# A nanobody against an HMA domain-containing protein

The starting design was a 125-residue nanobody that sat with its CDR3 loop along a strand of the target, an HMA domain-containing protein from Cytophagales. All structures and outcomes here were computed predictions of binding, and none was measured.

Target sequence: MDKQIKFKTNVKCGACVAGITPAMDNLKAKHWEVDLTSPDRILTVQGEIKPEEIKAALDRSGYKGESI

Starting nanobody: QVQLQESGGGLVQAGGSLRLSCAASGHTADVYAFGWFRQAPGKEREFVGAIIWSDGSTSYADSVKDRFTISRDNAKNTVYLEMNNLKPEDTAVYYCAASARITNRLRDERRYNYWGQGTQVTVSS

This is the structural model for those sequences.
């Protein structure tokens, strides 16, 4: 069964984002994406990844995130 | 909503070239990437290539690598597909798509939120 974790983030447009893709890829999640149509810029992560690891990856990328 | 309109399709002889355009309008500020897909009659739609809007980086399906080039014009919100050394097996309806998702899975058509109506490319032998 796939676990799905969501974070509210302060990710802006794709042109303003540095480093998020490598940081998220390093999590080795089954799937991840940031929905830019969402006002809260929802990050969805699927796989056996702990919320703490996701938060750390966001922080390393220069973004803030809050688990929901 | 984002609207996409492809143009530039047509009939071309094998070995020839054609450039497709995809004009984007509407709420394009949230578009992360554009993709080109194609569907031949009786086949499933397949990935051709994609461009990340912010930095212009591109990726291509192996079958079109070194023959097709994707480029952009930021001022016109337009993406291009330049097709060279065309083969009969390139015959298909070509679709432009736009993703409002930041992701590394741009080969997966399910990541694309908006789709054009398609333009026919026919390559004769």
């Amino acid at each position: 069964m796939d676990k799905q974790i969501k974070f509210k983030t302060n990710v802006k447009c794709g042109a303003c984002v540095a480093g998020i893709t490598p940081a998220m890829d390093n999590l080795k999640a089954k799937h991840w994406e940031v929905d830019l149509t969402s006002p809260d810029r929802i990050l969805t992560v699927q796989g056996e990844i702990k919320p703490e690891e996701i938060k750390a990856a966001l922080d390393r990328s220069g973004y803030k995130g809050e688990s929901i | 909503q984002v609207q996409l309109q492809e143009s530039g399709g047509g009939l071309v002889q094998a070995g020839g070239s054609l450039r497709l355009s995809c004009a984007a309008s509407g709420h394009t500020a949230d578009v992360y990437a554009f993709g080109w897909f194609r569907q031949a009659p009786g086949k499933e739609r397949e990935f051709v290539g994609a461009i990340i809007w912010s930095d212009g980086s591109t990726s291509y399906a192996d079958s079109v690598k070194d023959r097709f080039t994707i480029s952009r014009d930021n001022a016109k919100n337009t993406v291009y597909l330049e097709m060279n050394n065309l083969k009969p097996e390139d015959t298909a309806v070509y679709y432009c798509a736009a993703s409002a998702r930041i992701t590394n899975r741009l080969r997966d058509e399910r990541r694309y939120n908006y789709w054009g109506q398609g333009t026919q490319v026919t390559v004769s032998s």

Numbering is sequential along each chain, with no antibody scheme, and residues belong to the nanobody unless marked as the target's.

In CDR3, A100 and I102 made backbone hydrogen bonds with target L36 and V34, while the I102 side chain nestled among target V17, W32, V34 and L36. R101 and R111 both formed salt bridges with target E33. N104 hydrogen-bonded to target D25, and R105 and R111 lay against target H31. Outside CDR3, D30 paired with target R41 and S54 rested on target A15.

## Y32N+A100M+R105S

Y32N+A100M+R105S increased predicted affinity and became the running best. In CDR1, N32 only grazed the target, as the tyrosine had. M100 kept the backbone bond to target L36 and added packing against target T37. S105 gave up arginine's bond to the target K30 backbone and hydrogen-bonded to target H31.

Elsewhere, N104 gained contact with target H31 and hydrogen bonds to the target W32 backbone, while D30 and S54 lost their hold. This mutant alone could not show which change was responsible.

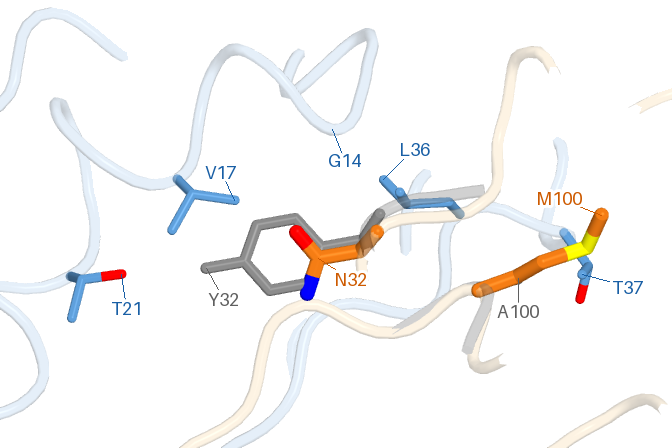
A100M and Y32N near target V17, L36 and T37, with old side chains gray, new ones orange and target residues blue. Throughout, dashed lines are the polar contacts of just the one model drawn; the text follows the consensus of the predictions, so the two can differ.

## S105P

S105P ranked far worse than the running best. Serine had hydrogen-bonded to target H31, and with proline no reliable complex emerged. Proline removes the hydroxyl and restricts the backbone, which may have disturbed the pairing of neighboring N104 with the target strand.

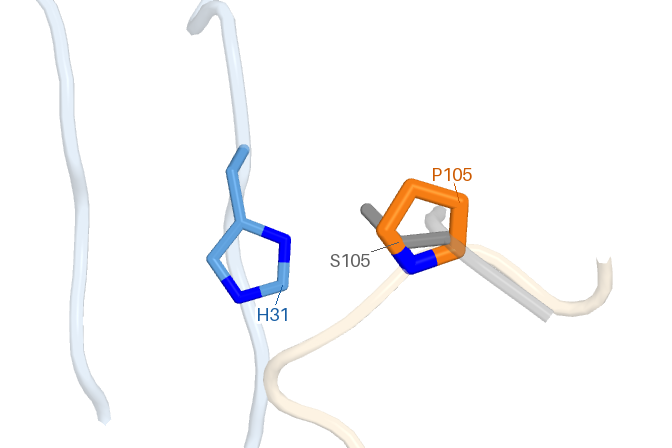
S105P laid onto the earlier design's pose, beside target H31.

## N104R

With N104R, predicted affinity decreased sharply. Asparagine had fitted against target H31 and W32, bonding to the latter's backbone through both its main chain and its side chain. The mutant could not be placed with confidence, probably because a long arginine cannot reproduce the short amide's geometry.

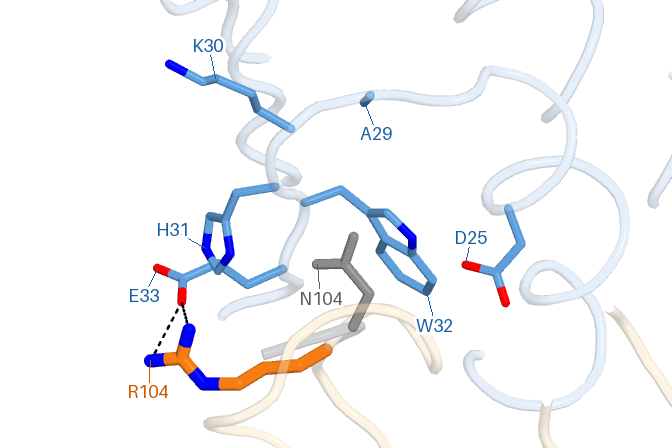
N104R with target D25, H31, W32 and E33.

## D30E

D30E left predicted affinity essentially unchanged and was not carried forward. In CDR1, aspartate had only brushed target L36, whereas the longer glutamate formed a salt bridge with target R41. A peripheral ion pair may gain little, since water already solvates both charges well.

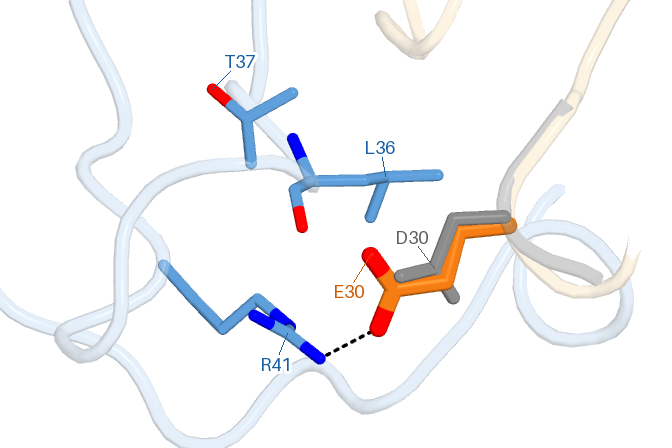
D30E near target L36, T37 and R41.

## R111N

R111N was predicted to bind much more weakly. This CDR3 arginine had leaned on target H31 and formed a salt bridge with target E33, and the mutant had no dependable binding mode. Asparagine may simply have been too short to reach the glutamate.

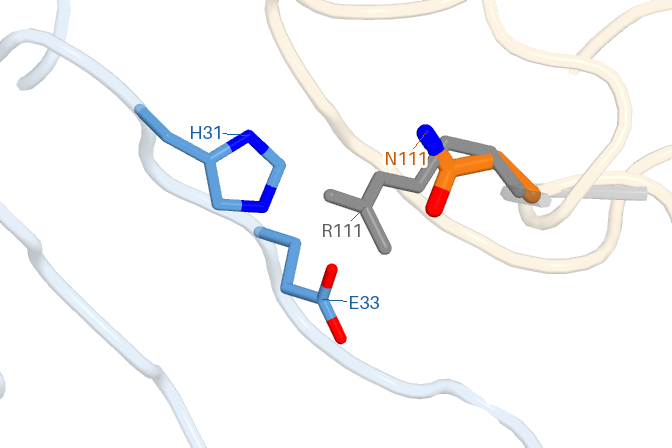
R111N beside target H31 and E33.

## I102T

I102T was expected to hurt badly. Isoleucine had occupied the hydrophobic patch between helix and strand, touching target C16, V17, W32 and L36. With threonine, the nanobody's placement became uncertain. Threonine keeps the branched shape, but it is smaller, and its hydroxyl presumably suited these nonpolar surroundings poorly.

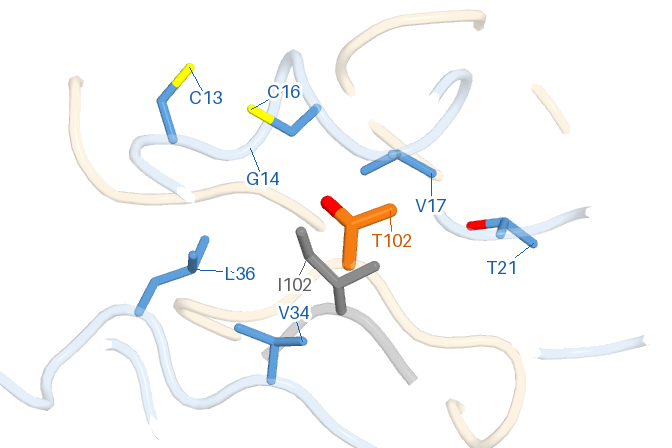
I102T laid onto the earlier design's pose, among target C16, V17, V34 and L36.

## I102P

I102P caused a large decrease in predicted affinity, and no credible complex was found. Besides filling the patch, isoleucine had made a backbone hydrogen bond with target V34. Proline has no amide hydrogen and less reach, so it likely compromised both strand pairing and packing.

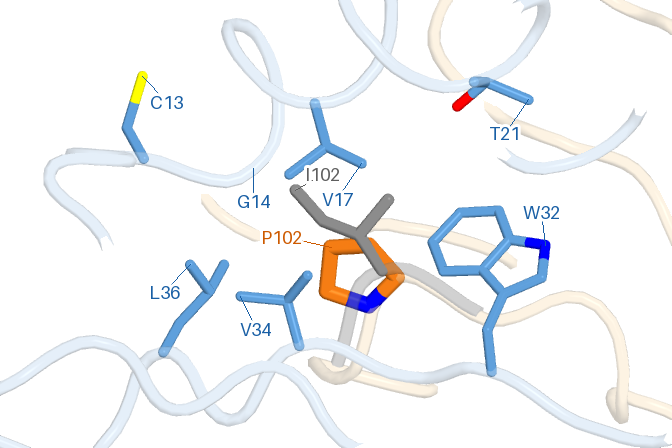
I102P among target V17, W32, V34 and L36.

## N32R

N32R ranked far below the running best. Asparagine had made only glancing contact with target G14, V17 and L36, yet arginine left the binding mode unresolved. Those light contacts did not explain the loss, though a charge may be unwelcome beside this largely nonpolar surface.

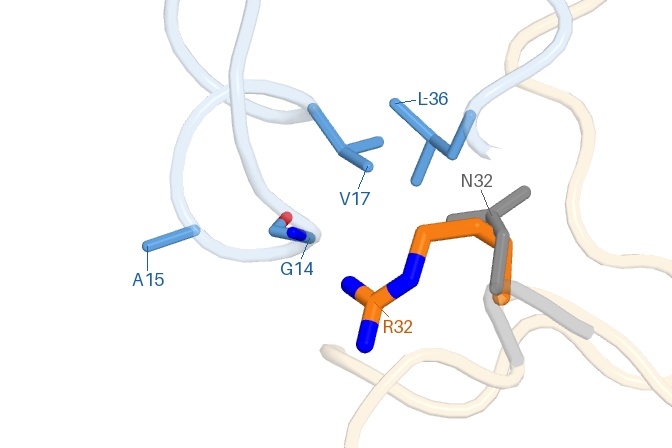
N32R near target G14, A15, V17 and L36.

## S105Y

Predicted affinity fell steeply with S105Y. Where serine had bonded to target H31, tyrosine gave no trustworthy arrangement to inspect. It also carries a hydroxyl, but at the end of a bulky ring that probably could not fit the same space.

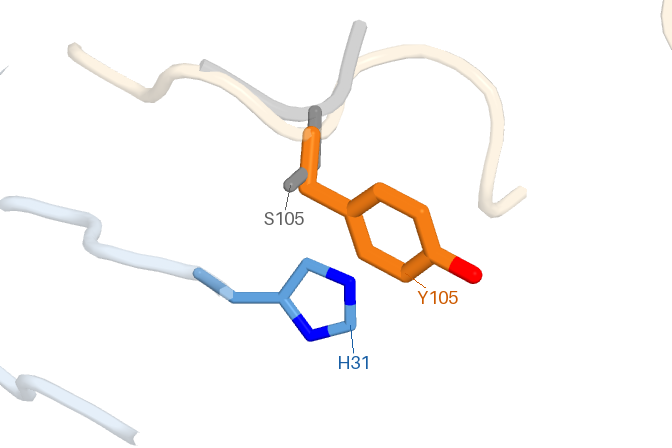
S105Y beside target H31.

## I102L

I102L was predicted to bind more weakly. Leucine preserved the backbone bond with target V34 and the packing against target C16 and W32, but lost that with target V17 and L36. Since the two side chains are isomers, the patch appeared to select for shape as well as hydrophobicity.

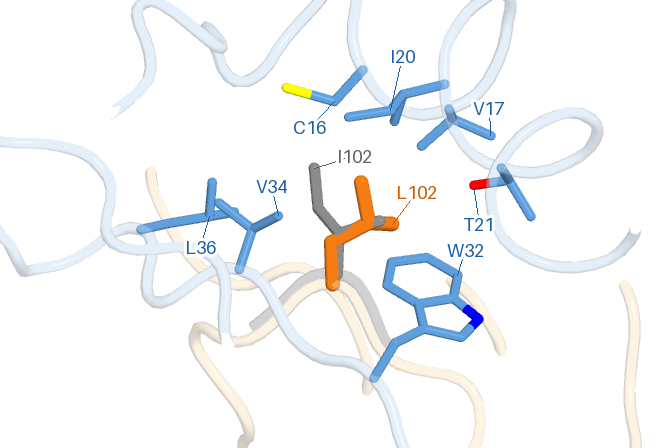
I102L among target C16, V17, W32, V34 and L36.

## R101V

R101V decreased predicted affinity. Arginine had lain along target E33 and formed a salt bridge with it, while valine contacted target V34 and D35 instead. The new packing apparently did not compensate for leaving the glutamate.

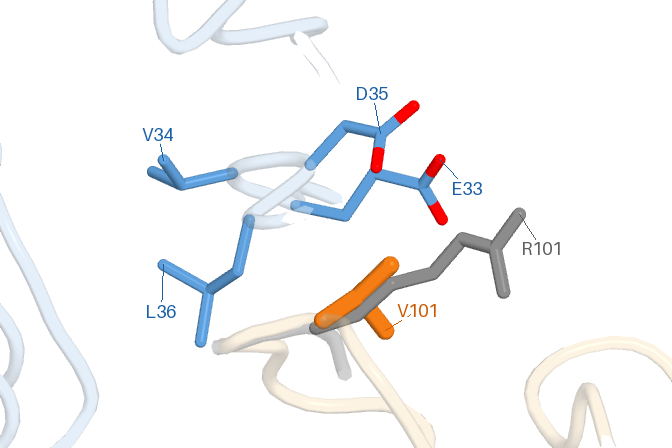
R101V alongside target E33, V34 and D35.

## R101Y

R101Y was predicted to bind more tightly and became the running best. Tyrosine gave up the salt bridge but stayed against target E33 and extended to target D35. Meanwhile, R111 shifted its packing from target H31 to target E33. Taken with valine, this suggested that covering this stretch of strand, glutamate included, mattered more than a positive charge.

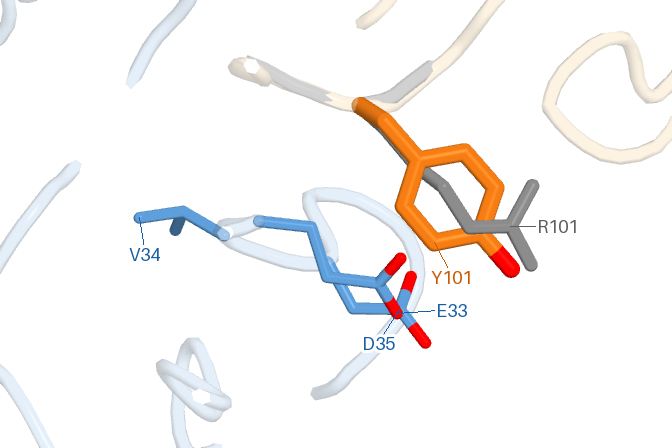
R101Y alongside target E33, V34 and D35.

## S105R

S105R, which restored the starting residue, ranked worse. Arginine rested against target H31 without serine's hydrogen bond, and I102 lost its contact with target C16. This reversal isolated one of the first mutant's changes, supporting a contribution from serine, at least with Y101 present.

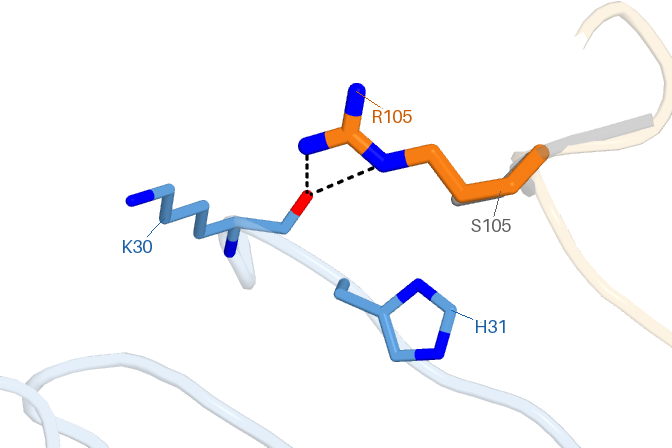
S105R near target K30 and H31.

## N32D+S54D+N104R

N32D+S54D+N104R greatly decreased predicted affinity and yielded no convincing complex. N32 and the CDR2 residue S54 had only skimmed the target helix around G14 and V17, whereas N104 had been bonded to the target W32 backbone. N104R had already been very damaging alone and might have sufficed here, so the effect of S54D remained unknown.

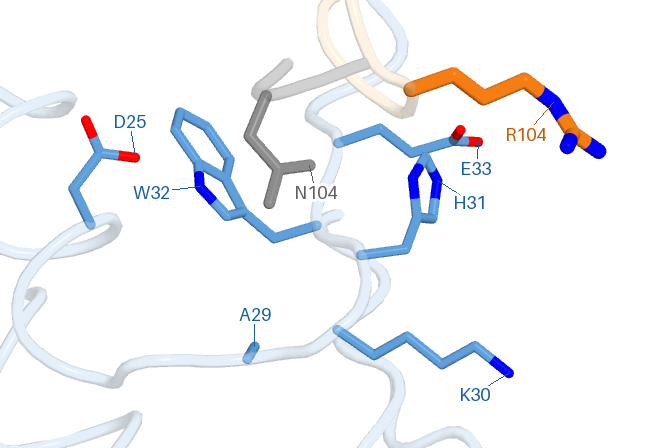
N104R from the combined mutant, laid onto the earlier design's pose near target D25, H31 and W32.

## N32D

N32D by itself ranked far worse. Aspartate kept the same faint contacts with target G14, V17 and L36, although I102 slipped away from target C16. The size of the penalty was hard to explain from contacts. As arginine had also fared badly, one plausible reading was that either charge is costly to shield from water here.

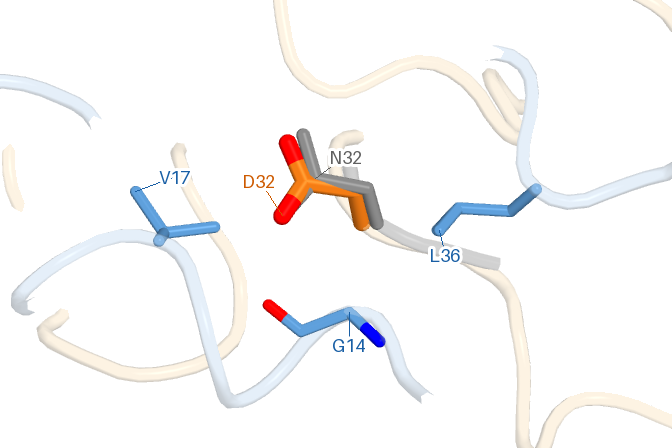
N32D near target G14, V17 and L36.

## N32R+Y101K+I102L

Much weaker binding was predicted for N32R+Y101K+I102L, which could not be positioned reliably. It replaced the lightly touching N32, the ring lying on target E33 and D35, and the isoleucine in the hydrophobic patch. N32R and I102L had each hurt separately, so the lysine could not be judged.

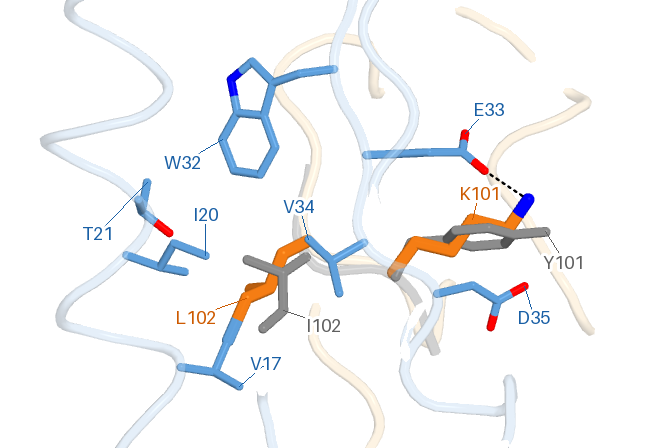
I102L and Y101K with target V17, W32, E33 and D35.

## R111Q

R111Q increased predicted affinity and was kept. Arginine's packing and salt bridge with target E33 gave way to a hydrogen bond to the same residue, so a positive charge was dispensable. Glutamine is one methylene longer than asparagine and may have reached where R111N could not, although that mutant was made before Y101 was present. The contacts did not reveal why glutamine outranked arginine.

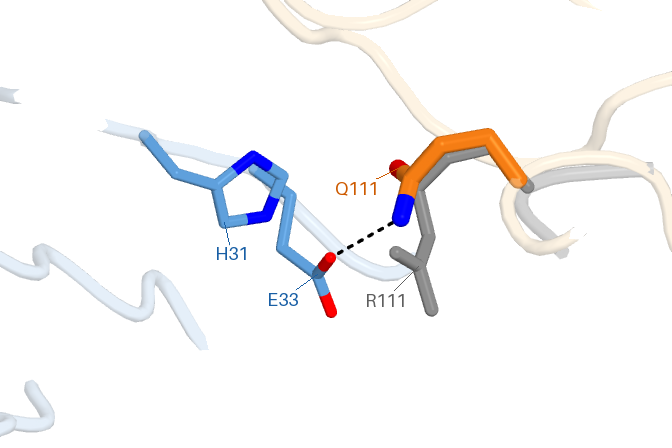
R111Q beside target H31 and E33.

## Y32N+A100M+R101Y+R105S+R111Q

The best design overall carried these changes and ranked far better than the start, with a moderately confident predicted interface.

Final nanobody: QVQLQESGGGLVQAGGSLRLSCAASGHTADVNAFGWFRQAPGKEREFVGAIIWSDGSTSYADSVKDRFTISRDNAKNTVYLEMNNLKPEDTAVYYCAASMYITNSLRDERQYNYWGQGTQVTVSS

CDR3 still dominated, with T103 also bonding to the target W32 backbone and touching target E33. In CDR2, I52 lay against target V17, and in CDR1, D30 again formed its salt bridge with target R41.

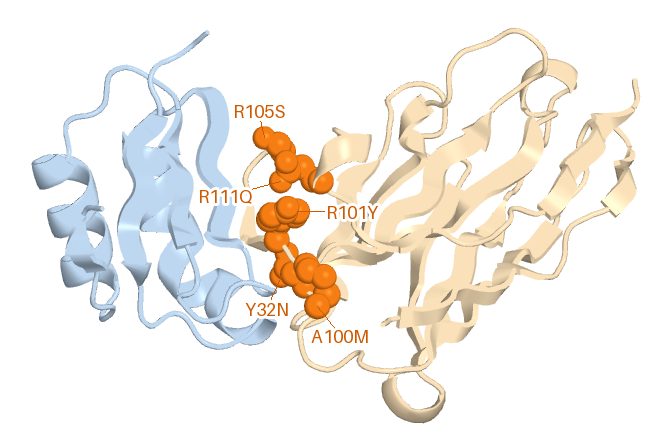
The whole final complex, with the target pale blue, the nanobody pale orange and side chains that differ from the start as orange spheres.

## What this target wants from a binder

The predictions favored a CDR3 that paired with the target strand, with backbone bonds from positions 100, 102 and 104 to target L36, V34 and W32. They preferred isoleucine at 102 for the hydrophobic patch, asparagine at 104 for the target backbone, and a small serine at 105 for target H31. Around target E33, neutral residues with enough reach did best: tyrosine at 101 and glutamine at 111. Methionine at 100 and asparagine at 32 were retained, though neither was tested alone against its starting residue.

The predictions disfavored proline at 102 or 105, a polar or differently branched side chain at 102, bulky residues at 104 or 105, short ones at 101 or 111, and either charge at 32. Adding a peripheral salt bridge at 30 made no clear difference. Overall, predicted affinity followed close fit and well-placed hydrogen bonds more than charge pairing.